The target was a bacterial DUF2190 family protein: MKRELIQNVKAIPYTSGEAIDRAGFLSAVCAVKAAAAGNMKVAVTHADTSTGTFEAVPDACLFVGGGDEAKDLKAGDIANFDIDLVGCKQFVKLTVSGAAATVAEGATLGCSLVLGDPAQAPV

The starting minibinder was: SYRRKLLRFLRLLAKGQAMLMGLSKKEMEKGRENYIKEHRKDMEKMAREMAEDEDDDDPPTAEDMMETMRRKMLQFIEIAANQ

A model of the two together, with the target as the first chain:
């Protein structure tokens, strides 16, 4: 494996619903720290511009392996969602929902987004 | 198959950042060291498997891959600490 595949990764401390520029990356991993017990879902929408109309991504291969839902979480559990960006437009939003994603008023859900798998690895 | 190996590493980065968010600066530094220690053997295994890729015409050693992975882990944790 080329070292550049490990070096060319991007960390985004993420807020649910934030538009991010995924350009240059083919894969994403979202990790969410459960705020409460229950289930959690992630929905992905995309657009050509950061301020445009975001639409659902056709979902045939969007979630890699584990699907779009984590079940039976407890507060403090980390849920992982692996996302195939190949079919996405340049800008994506992840919307995290469910009982396990419900935070108290004024609190922020702990969410991490990592972009990787560069479309062309530098030589 | 490279994608599975890569996604395994990306999960490790994302999990570490998500676990350390919302902690005090002191707790974050302690958690950083504990997280790296906890996953050291897994990262060494990943590094060996990545270095065995025969399609690479200038493959890094497992040691070089491990050091690259450690540096990225520290960078990701530092981003979380600077919120």
């Amino acid at each position: 494996m080329k070292r550049e595949l490990i070096q060319n990764v991007k960390a985004i401390p993420y807020t649910s619903g934030e538009a991010i520029d995924r350009a240059g990356f083919l894969s994403a991993v979202c990790a969410v720290k459960a705020a409460a017990a229950g289930n959690m879902k992630v929905a992905v929408t995309h657009a050509d511009t950061s301020t445009g109309t975001f639409e659902a991504v056709p979902d045939a291969c969007l979630f890699v392996g584990g699907g779009d839902e984590a079940k039976d979480l407890k507060a403090g559990d980390i849920a992982n969602f692996d996302i195939d960006l190949v079919g996405c437009k340049q800008f994506v939003k992840l919307t995290v929902s469910g009982a396990a994603a419900t935070v108290a008023e004024g609190a922020t859900l702990g969410c991490s987004l990592v972009l990787g798998d560069p479309a062309q690895a530098p030589v | 198959s490279y994608r599975r190996k890569l996604l395994r590493f990306l999960r490790l980065l994302a999990k570490g950042q998500a676990m350390l968010m919302g902690l005090s600066k002191k707790e974050m530094e302690k958690g950083r060291e504990n997280y790296i220690k906890e996953h050291r053997k897994d990262m060494e295994k990943m590094a060996r498997e990545m270095a065995e890729d025969e399609d690479d015409d200038d493959p890094p050693t497992a040691e070089d891959m491990m050091e690259t992975m450690r540096r990225k882990m520290l960078q990701f944790i530092e981003i979380a600490a600077n919120q």

All structures and effects on binding described here were computed, and none was measured.

The first round combined p.Arg3Leu and p.Arg71Ser. In helix 1, binder Arg3 had formed salt bridges with target Asp84 and Asp117 and hydrogen bonds with Leu26 and Ser27; binder Arg71 had no stable partner. Predicted binding was far weaker than for the starting design, which remained the incumbent. Leucine only grazed target Asp117, so the lost polar network was the likely cause.

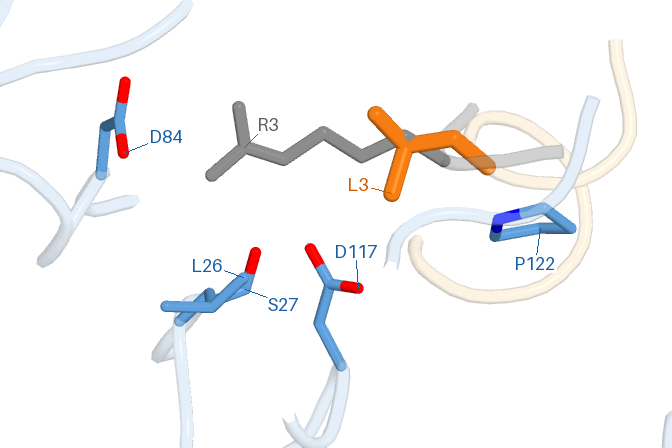
The p.Arg3Leu site, with the old side chain gray, the new one orange and target residues, including Ser27, Asp84 and Asp117, blue. In every panel, a dashed line is a polar contact in that particular model; the text follows the consensus of the predictions, so the two can differ.

Round two introduced p.Lys5Met, p.Leu10Lys and p.Arg11Glu in helix 1. The lysine had touched target Met1, the leucine Val9, Val29 and Val114, and the arginine Val29 and Asp82. The modelled complex was much weaker. Methionine lost contact, and the new lysine reached target Ser27 and Asp117, but placing its charge among valines probably carried a cost, as did turning the Asp82 salt bridge into a repulsion.

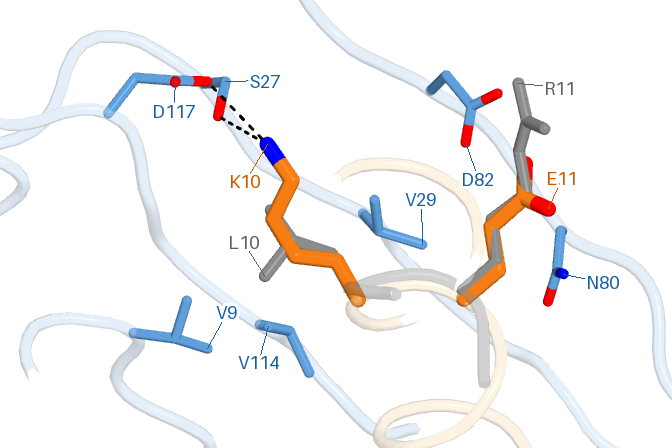
Mutations p.Leu10Lys and p.Arg11Glu, with target Val29, Asp82 and Asp117.

In helix 3, p.Met65Arg and p.Phe76Val replaced a methionine lying against target Arg3 and a ring covering Val9, Lys10, Ala11 and Val114. Predicted affinity went down. Arginine paired with target Glu4, but valine reached only Ala11, suggesting that the salt bridge could not repay the lost aromatic packing.

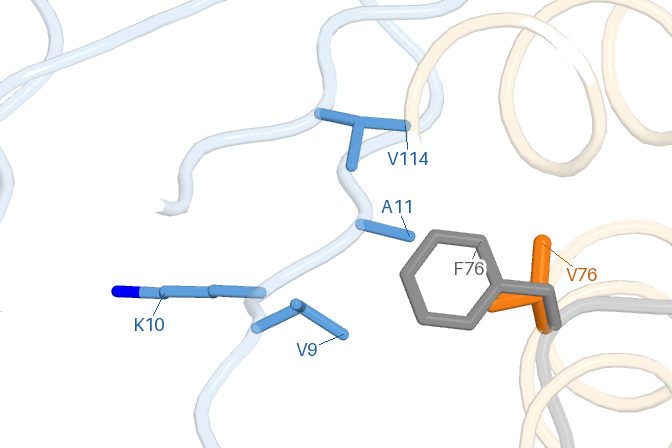
Mutation p.Phe76Val, with target Val9, Lys10, Ala11 and Val114.

Round four brought p.Arg11Pro, p.Asp53Lys and p.Asp64Glu, at positions that had engaged target Val29 and Asp82, Met1, and Arg3, respectively. The computed effect was strongly unfavorable. Glutamate preserved the salt bridge to target Arg3, but the links to Asp82 and Met1 disappeared. Proline, lacking an amide hydrogen, may also have distorted helix 1.

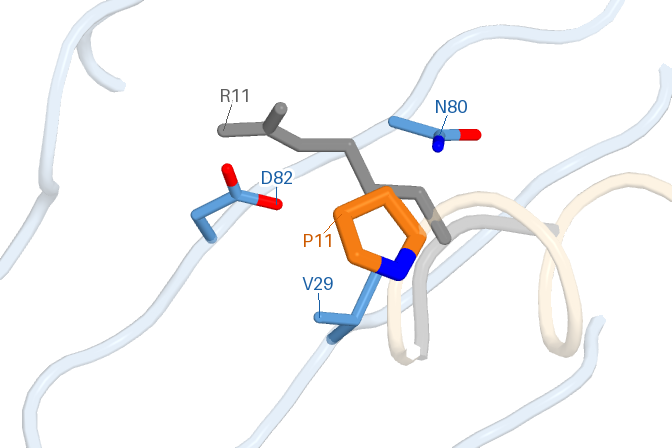
Mutation p.Arg11Pro, with target Val29, Asn80 and Asp82.

Next came p.Met21Leu, p.Glu33Asp and p.Lys72His. The loop methionine had rested on target Pro13 and Gly110 to Ser112, the helix 3 lysine on Gln7 and Val9, and the glutamate on nothing consistently. Predicted binding was far stronger, and all three mutations entered the incumbent. Leucine retained target Gly110 and Cys111 and made a backbone hydrogen bond to Lys33, histidine lay against Val9 and Ala11, and aspartate stayed off the interface. A better-seated loop was plausible, although no mutation was isolated.

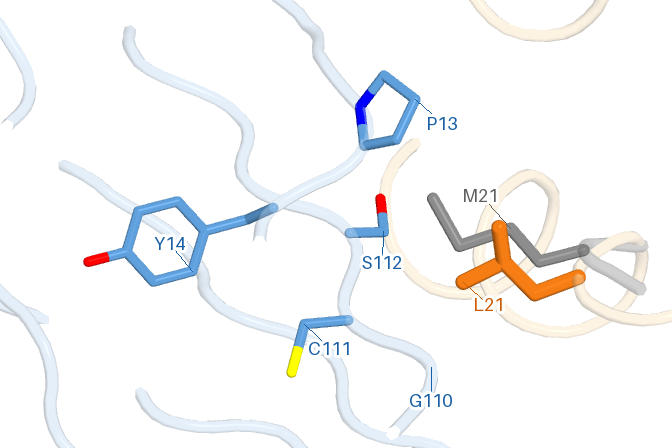
Mutation p.Met21Leu, with target Pro13, Gly110, Cys111 and Ser112.

Round six paired p.Arg3Tyr, at the polar network around target Asp84 and Asp117, with p.Asp58Met, whose loop aspartate had held target Arg3 through backbone and charge. The modelled complex was about as tight, and the incumbent stood. Tyrosine kept the hydrogen bond to target Ser27 and leaned on Asp117, perhaps explaining why it fared better than leucine had; methionine met target Met1.

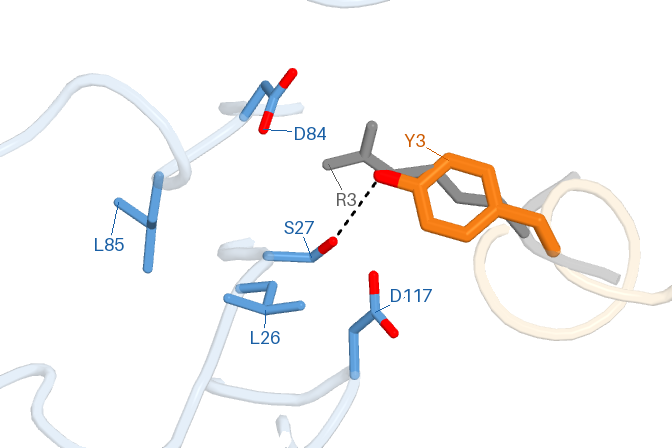
Mutation p.Arg3Tyr, with target Ser27, Asp84 and Asp117.

Mutations p.Leu13Arg, p.Leu21Phe and p.Asp56Val altered residues contacting, in turn, target Val114; Lys33, Gly110 and Cys111; and Met1 and Lys2. Predicted affinity fell sharply. Phenylalanine added target Pro13 and Ser112, but arginine left Val114 and valine gave up the hydrogen bonds to Met1 and Lys2. A charge at a hydrophobic position was one likely penalty.

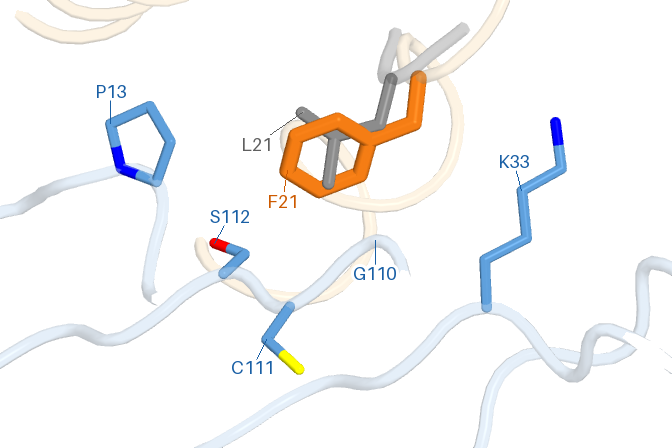
Mutation p.Leu21Phe, with target Pro13, Lys33 and Gly110 to Ser112.

Round eight made p.Leu10Gln and p.Lys15Trp, where leucine had touched target Val114 and Gly116, and lysine Ile78. The computed effect was roughly neutral, and neither was kept. Tryptophan stayed on target Ile78, while glutamine hydrogen-bonded to Ser27 and the Val114 backbone, which presumably compensated for its polarity.

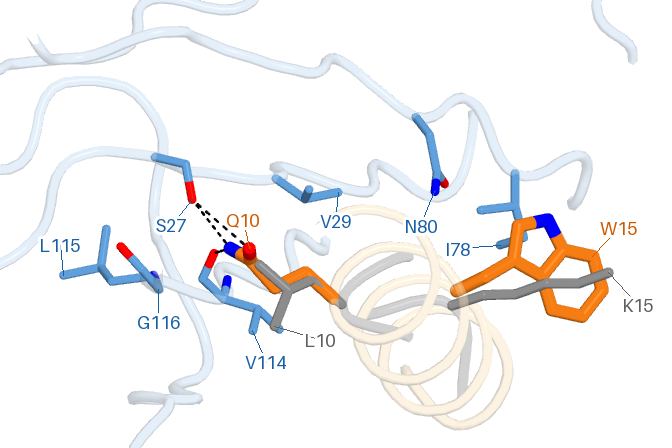
Mutations p.Leu10Gln and p.Lys15Trp, with target Ser27, Ile78 and Val114.

The pair p.Asp56Gln and p.Ala80Phe changed the loop aspartate bonded to target Met1 and Lys2 and a helix 3 alanine skimming Pro13. Predicted binding was weaker than for the incumbent. Phenylalanine settled on target Pro13 and glutamine lost the Lys2 hydrogen bond, but these contacts did not clearly explain the decline.

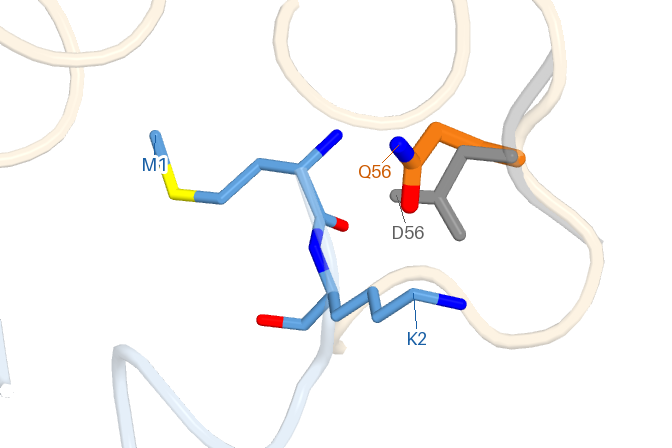
Mutation p.Asp56Gln, with target Met1 and Lys2.

Round ten combined p.Ala14Leu, p.Arg71Met and p.Ala80Gly. Binder Ala14, in helix 1, had sat against target Val29, Ser112 and Val114; the arginine had bonded to target Gln7, and the other alanine had brushed Pro13. The modelled complex was much weaker. Leucine touched more of the target's strands, yet neighboring binder residues lost target Val29 and Ile78, as though its bulk displaced the helix. Methionine's loss of the Gln7 bond and glycine's flexibility may have contributed.

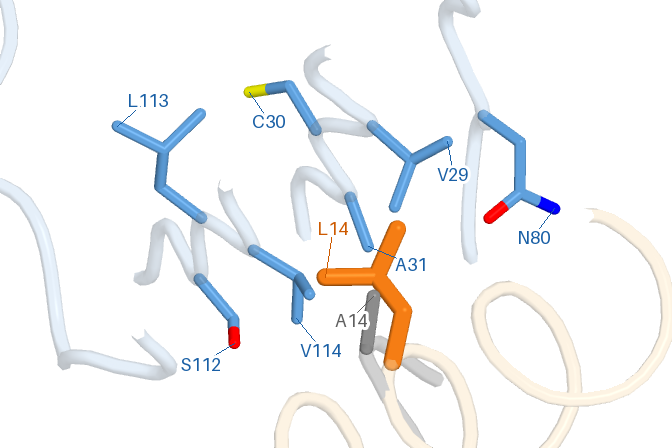
Mutation p.Ala14Leu, with target Val29 to Ala31 and Ser112 to Val114.

Binder Ala14 changed again in p.Ala14Tyr, alongside p.Pro59Ala at a loop residue marginally touching target Met1 and Arg3. Predicted affinity dropped steeply. The binder could not be placed reliably, so crowding by the ring remained a conjecture.

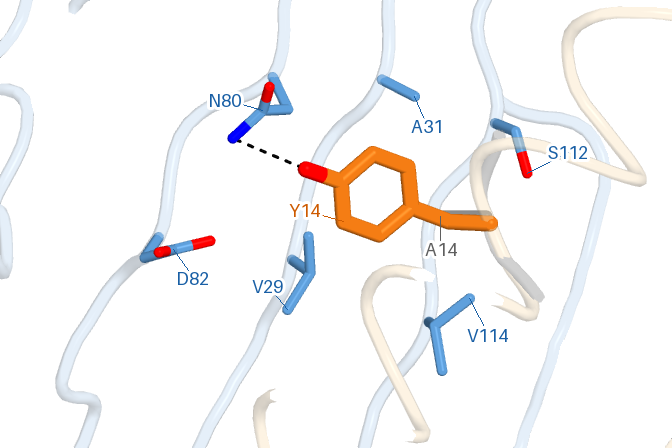
The p.Ala14Tyr site, with target Val29, Ala31, Ser112 and Val114.

Round twelve tested p.Met19Tyr and p.Pro60Glu, replacing a helix 1 methionine on target Ile78 and a loop proline on Arg3 and Ile6. The predicted effect was about neutral, leaving the incumbent unchanged. Tyrosine kept target Ile78 and glutamate formed a salt bridge with Arg3, a gain possibly cancelled as binder Asp58 lost its backbone bond to that arginine.

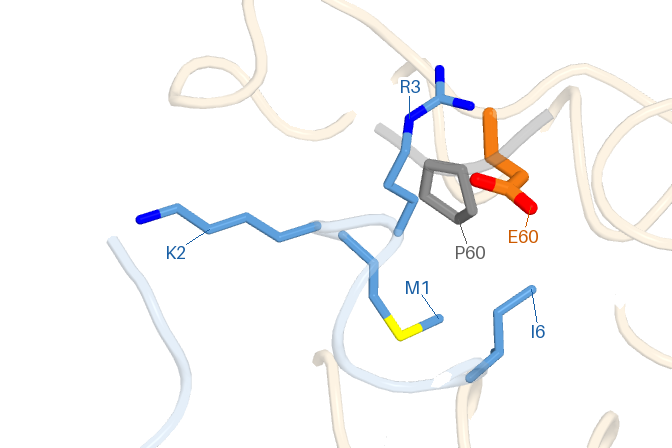
Mutation p.Pro60Glu, with target Arg3 and Ile6.

The set p.Met19Asp, p.Leu21Glu and p.Asp56Val revisited the contacts with target Ile78, with Lys33, Gly110 and Cys111, and with Met1 and Lys2. Computed binding strength was lower than the incumbent's. Aspartate paired with target Lys33, glutamate bonded to the Cys111 backbone, and valine merely touched Met1. Stripping water from two carboxylates may have cost more than these bonds returned.

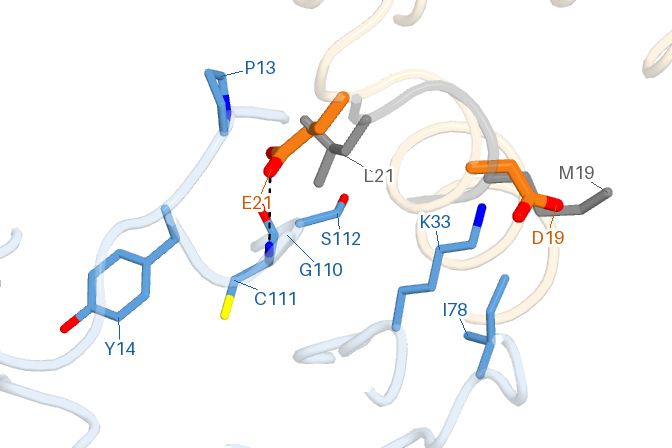
Mutations p.Leu21Glu and p.Met19Asp, with target Lys33, Ile78 and Cys111.

Round fourteen introduced p.Leu6Arg, p.Gln17Leu and p.His72Lys. Leucine had contacted target Met1, Leu5 and Asp117, glutamine Ser112, and histidine Val9 and Ala11. The modelled complex was essentially no tighter or weaker, and the set was dropped. Arginine gained a salt bridge to target Asp117 as binder Tyr2 lost its hydrogen bond there, perhaps an even exchange. The new leucine met target Ala11 and lysine held Val9, so histidine appeared dispensable in this setting.

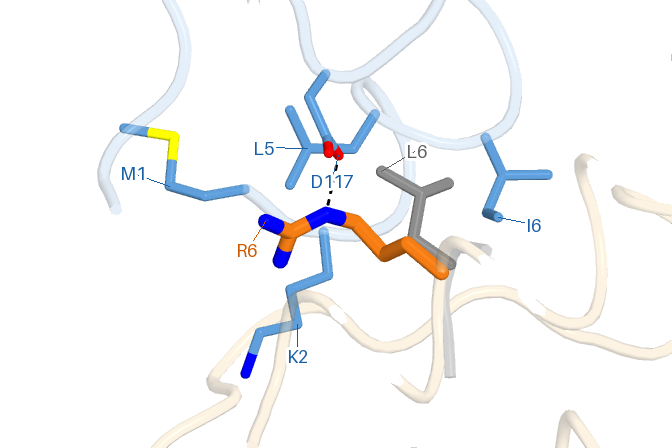
Mutation p.Leu6Arg, with target Met1, Leu5 and Asp117.

Mutation p.Gln17Leu then recurred with p.Thr68Val; the glutamine had hydrogen-bonded to target Ser112, and the helix 3 threonine had touched Ile6. Predicted affinity went up, and both joined the incumbent. Leucine made only glancing contacts, whereas valine lay against target Ile6 and Gln7. Exchanging a hydroxyl for a methyl plausibly suited the isoleucine, though the two contributions were not separated.

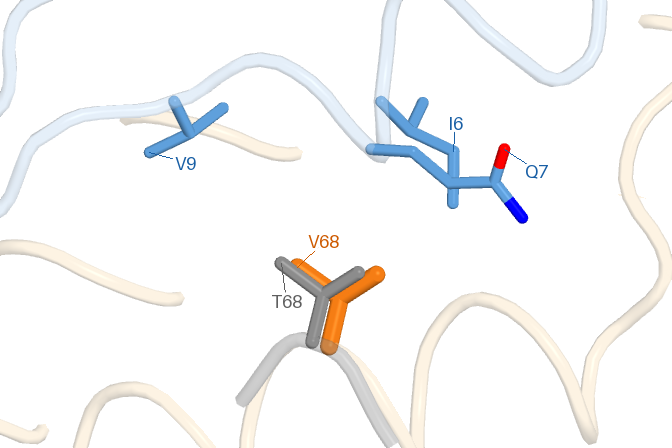
Mutation p.Thr68Val, with target Ile6, Gln7 and Val9.

Round sixteen applied p.Lys15Val, p.Asp56Met and p.Asp64Tyr to the respective partners of target Ile78, Met1 and Lys2, and Arg3. The computed effect was near neutral, and none was retained. Valine touched target Ile78 and Asn80, methionine kept Met1, and tyrosine stayed against Arg3, trading the salt bridge for a hydrogen bond to Gln7. The original charges thus seemed replaceable.

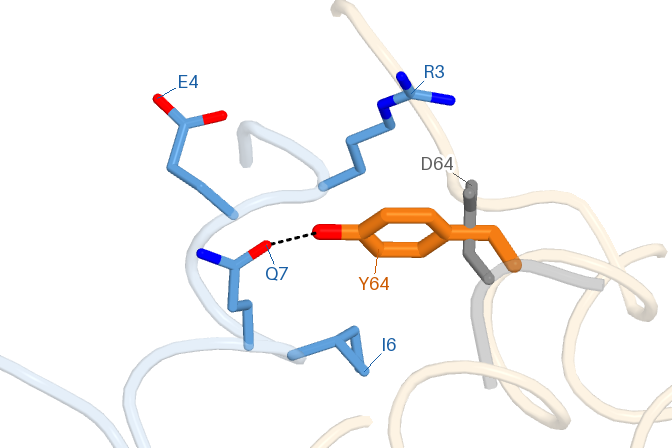
Mutation p.Asp64Tyr, with target Arg3 and Gln7.

With p.Leu10Arg and p.His72Gln, the replaced residues had rested on target Val114 and on Val9 and Ala11. Predicted binding was weaker than for the incumbent. Glutamine kept histidine's partners, while arginine reached target Ser27 and Asp117. As with lysine at this position, binder Tyr2 and Arg3 lost hydrogen bonds, suggesting competition for an occupied polar site.

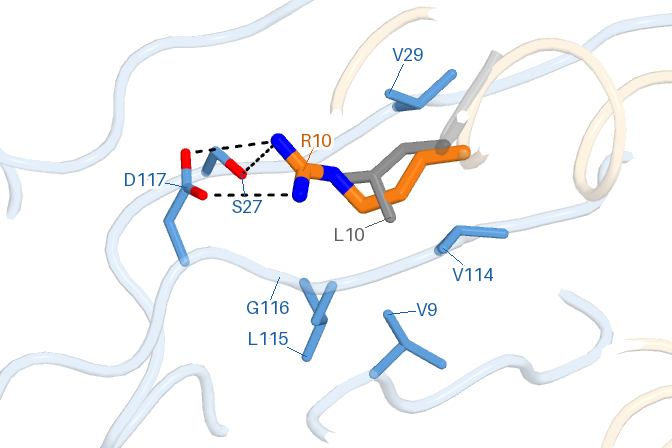
Mutation p.Leu10Arg, with target Ser27, Val114 and Asp117.

Round eighteen combined p.Ala14Leu and p.Ala18Ile, one helical turn apart, where the alanines had faced target Val29 and Val114, and Ala31 and Ile78. The modelled complex was far weaker. Both side chains touched more target residues, but binder Arg11 again lost target Val29, consistent with too little room beneath helix 1.

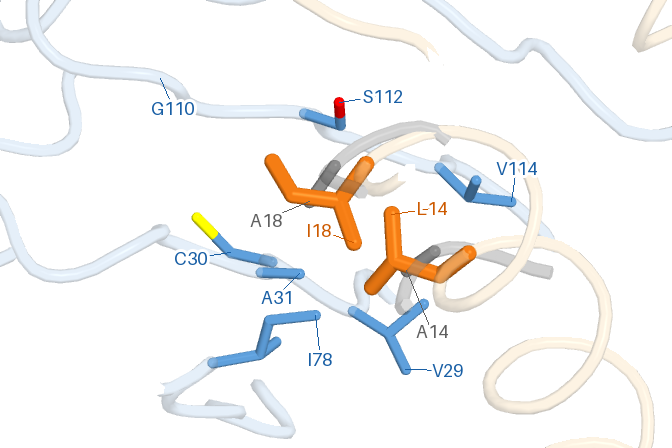
Mutations p.Ala14Leu and p.Ala18Ile, with target Val29, Ala31, Ile78 and Val114.

Mutations p.Tyr2Arg and p.Arg11Met replaced a tyrosine on target Leu5 and Asp117 and the arginine on Val29, Asn80 and Asp82. Predicted affinity held about steady, and the incumbent stayed. The new arginine touched target Met1 and Leu5, and methionine retained Val29 and Asn80, implying that the Asp82 salt bridge was not essential.

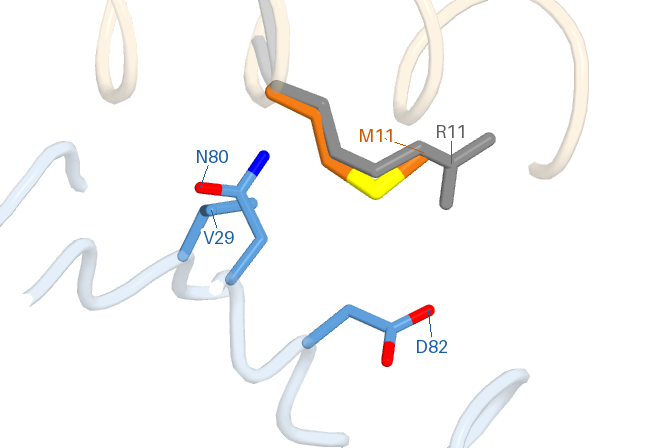
Mutation p.Arg11Met, with target Val29, Asn80 and Asp82.

The best design carried p.Gln17Leu, p.Met21Leu, p.Glu33Asp, p.Thr68Val and p.Lys72His. It had a confidently modelled interface and was predicted to bind far better than the starting design.

Its sequence was: SYRRKLLRFLRLLAKGLAMLLGLSKKEMEKGRDNYIKEHRKDMEKMAREMAEDEDDDDPPTAEDMMEVMRRHMLQFIEIAANQ

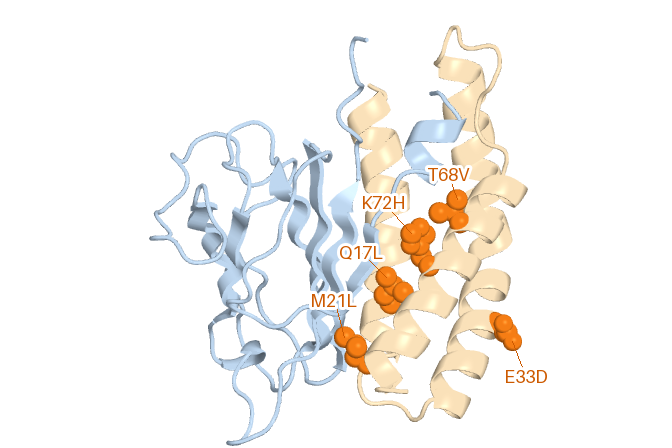
The whole final complex, with the target pale blue, the binder pale orange and side chains differing from the start as orange spheres.

Overall, the predictions favored a binder whose helix 1 lay close against target Val29, Ala31 and Val114, with alanine at binder position 14 and probably 18, an uncharged residue at 10 and a hydrophobic one at 13. They favored a hydrogen-bonding arginine or tyrosine at position 3, facing target Ser27 and Asp117, and leucine at 21 against target Gly110 and Cys111. Along the target's N-terminal stretch, the preferred binder residues were Val68, Phe76 and histidine or lysine at 72, while positions 15 and 64 appeared permissive. Because mutations always came in groups, each preference remained an inference. The predictions disfavored bulk at binder position 14, positive charge at 10 or 13, glutamate or proline at 11, and paired acids at 19 and 21, even where these added contacts.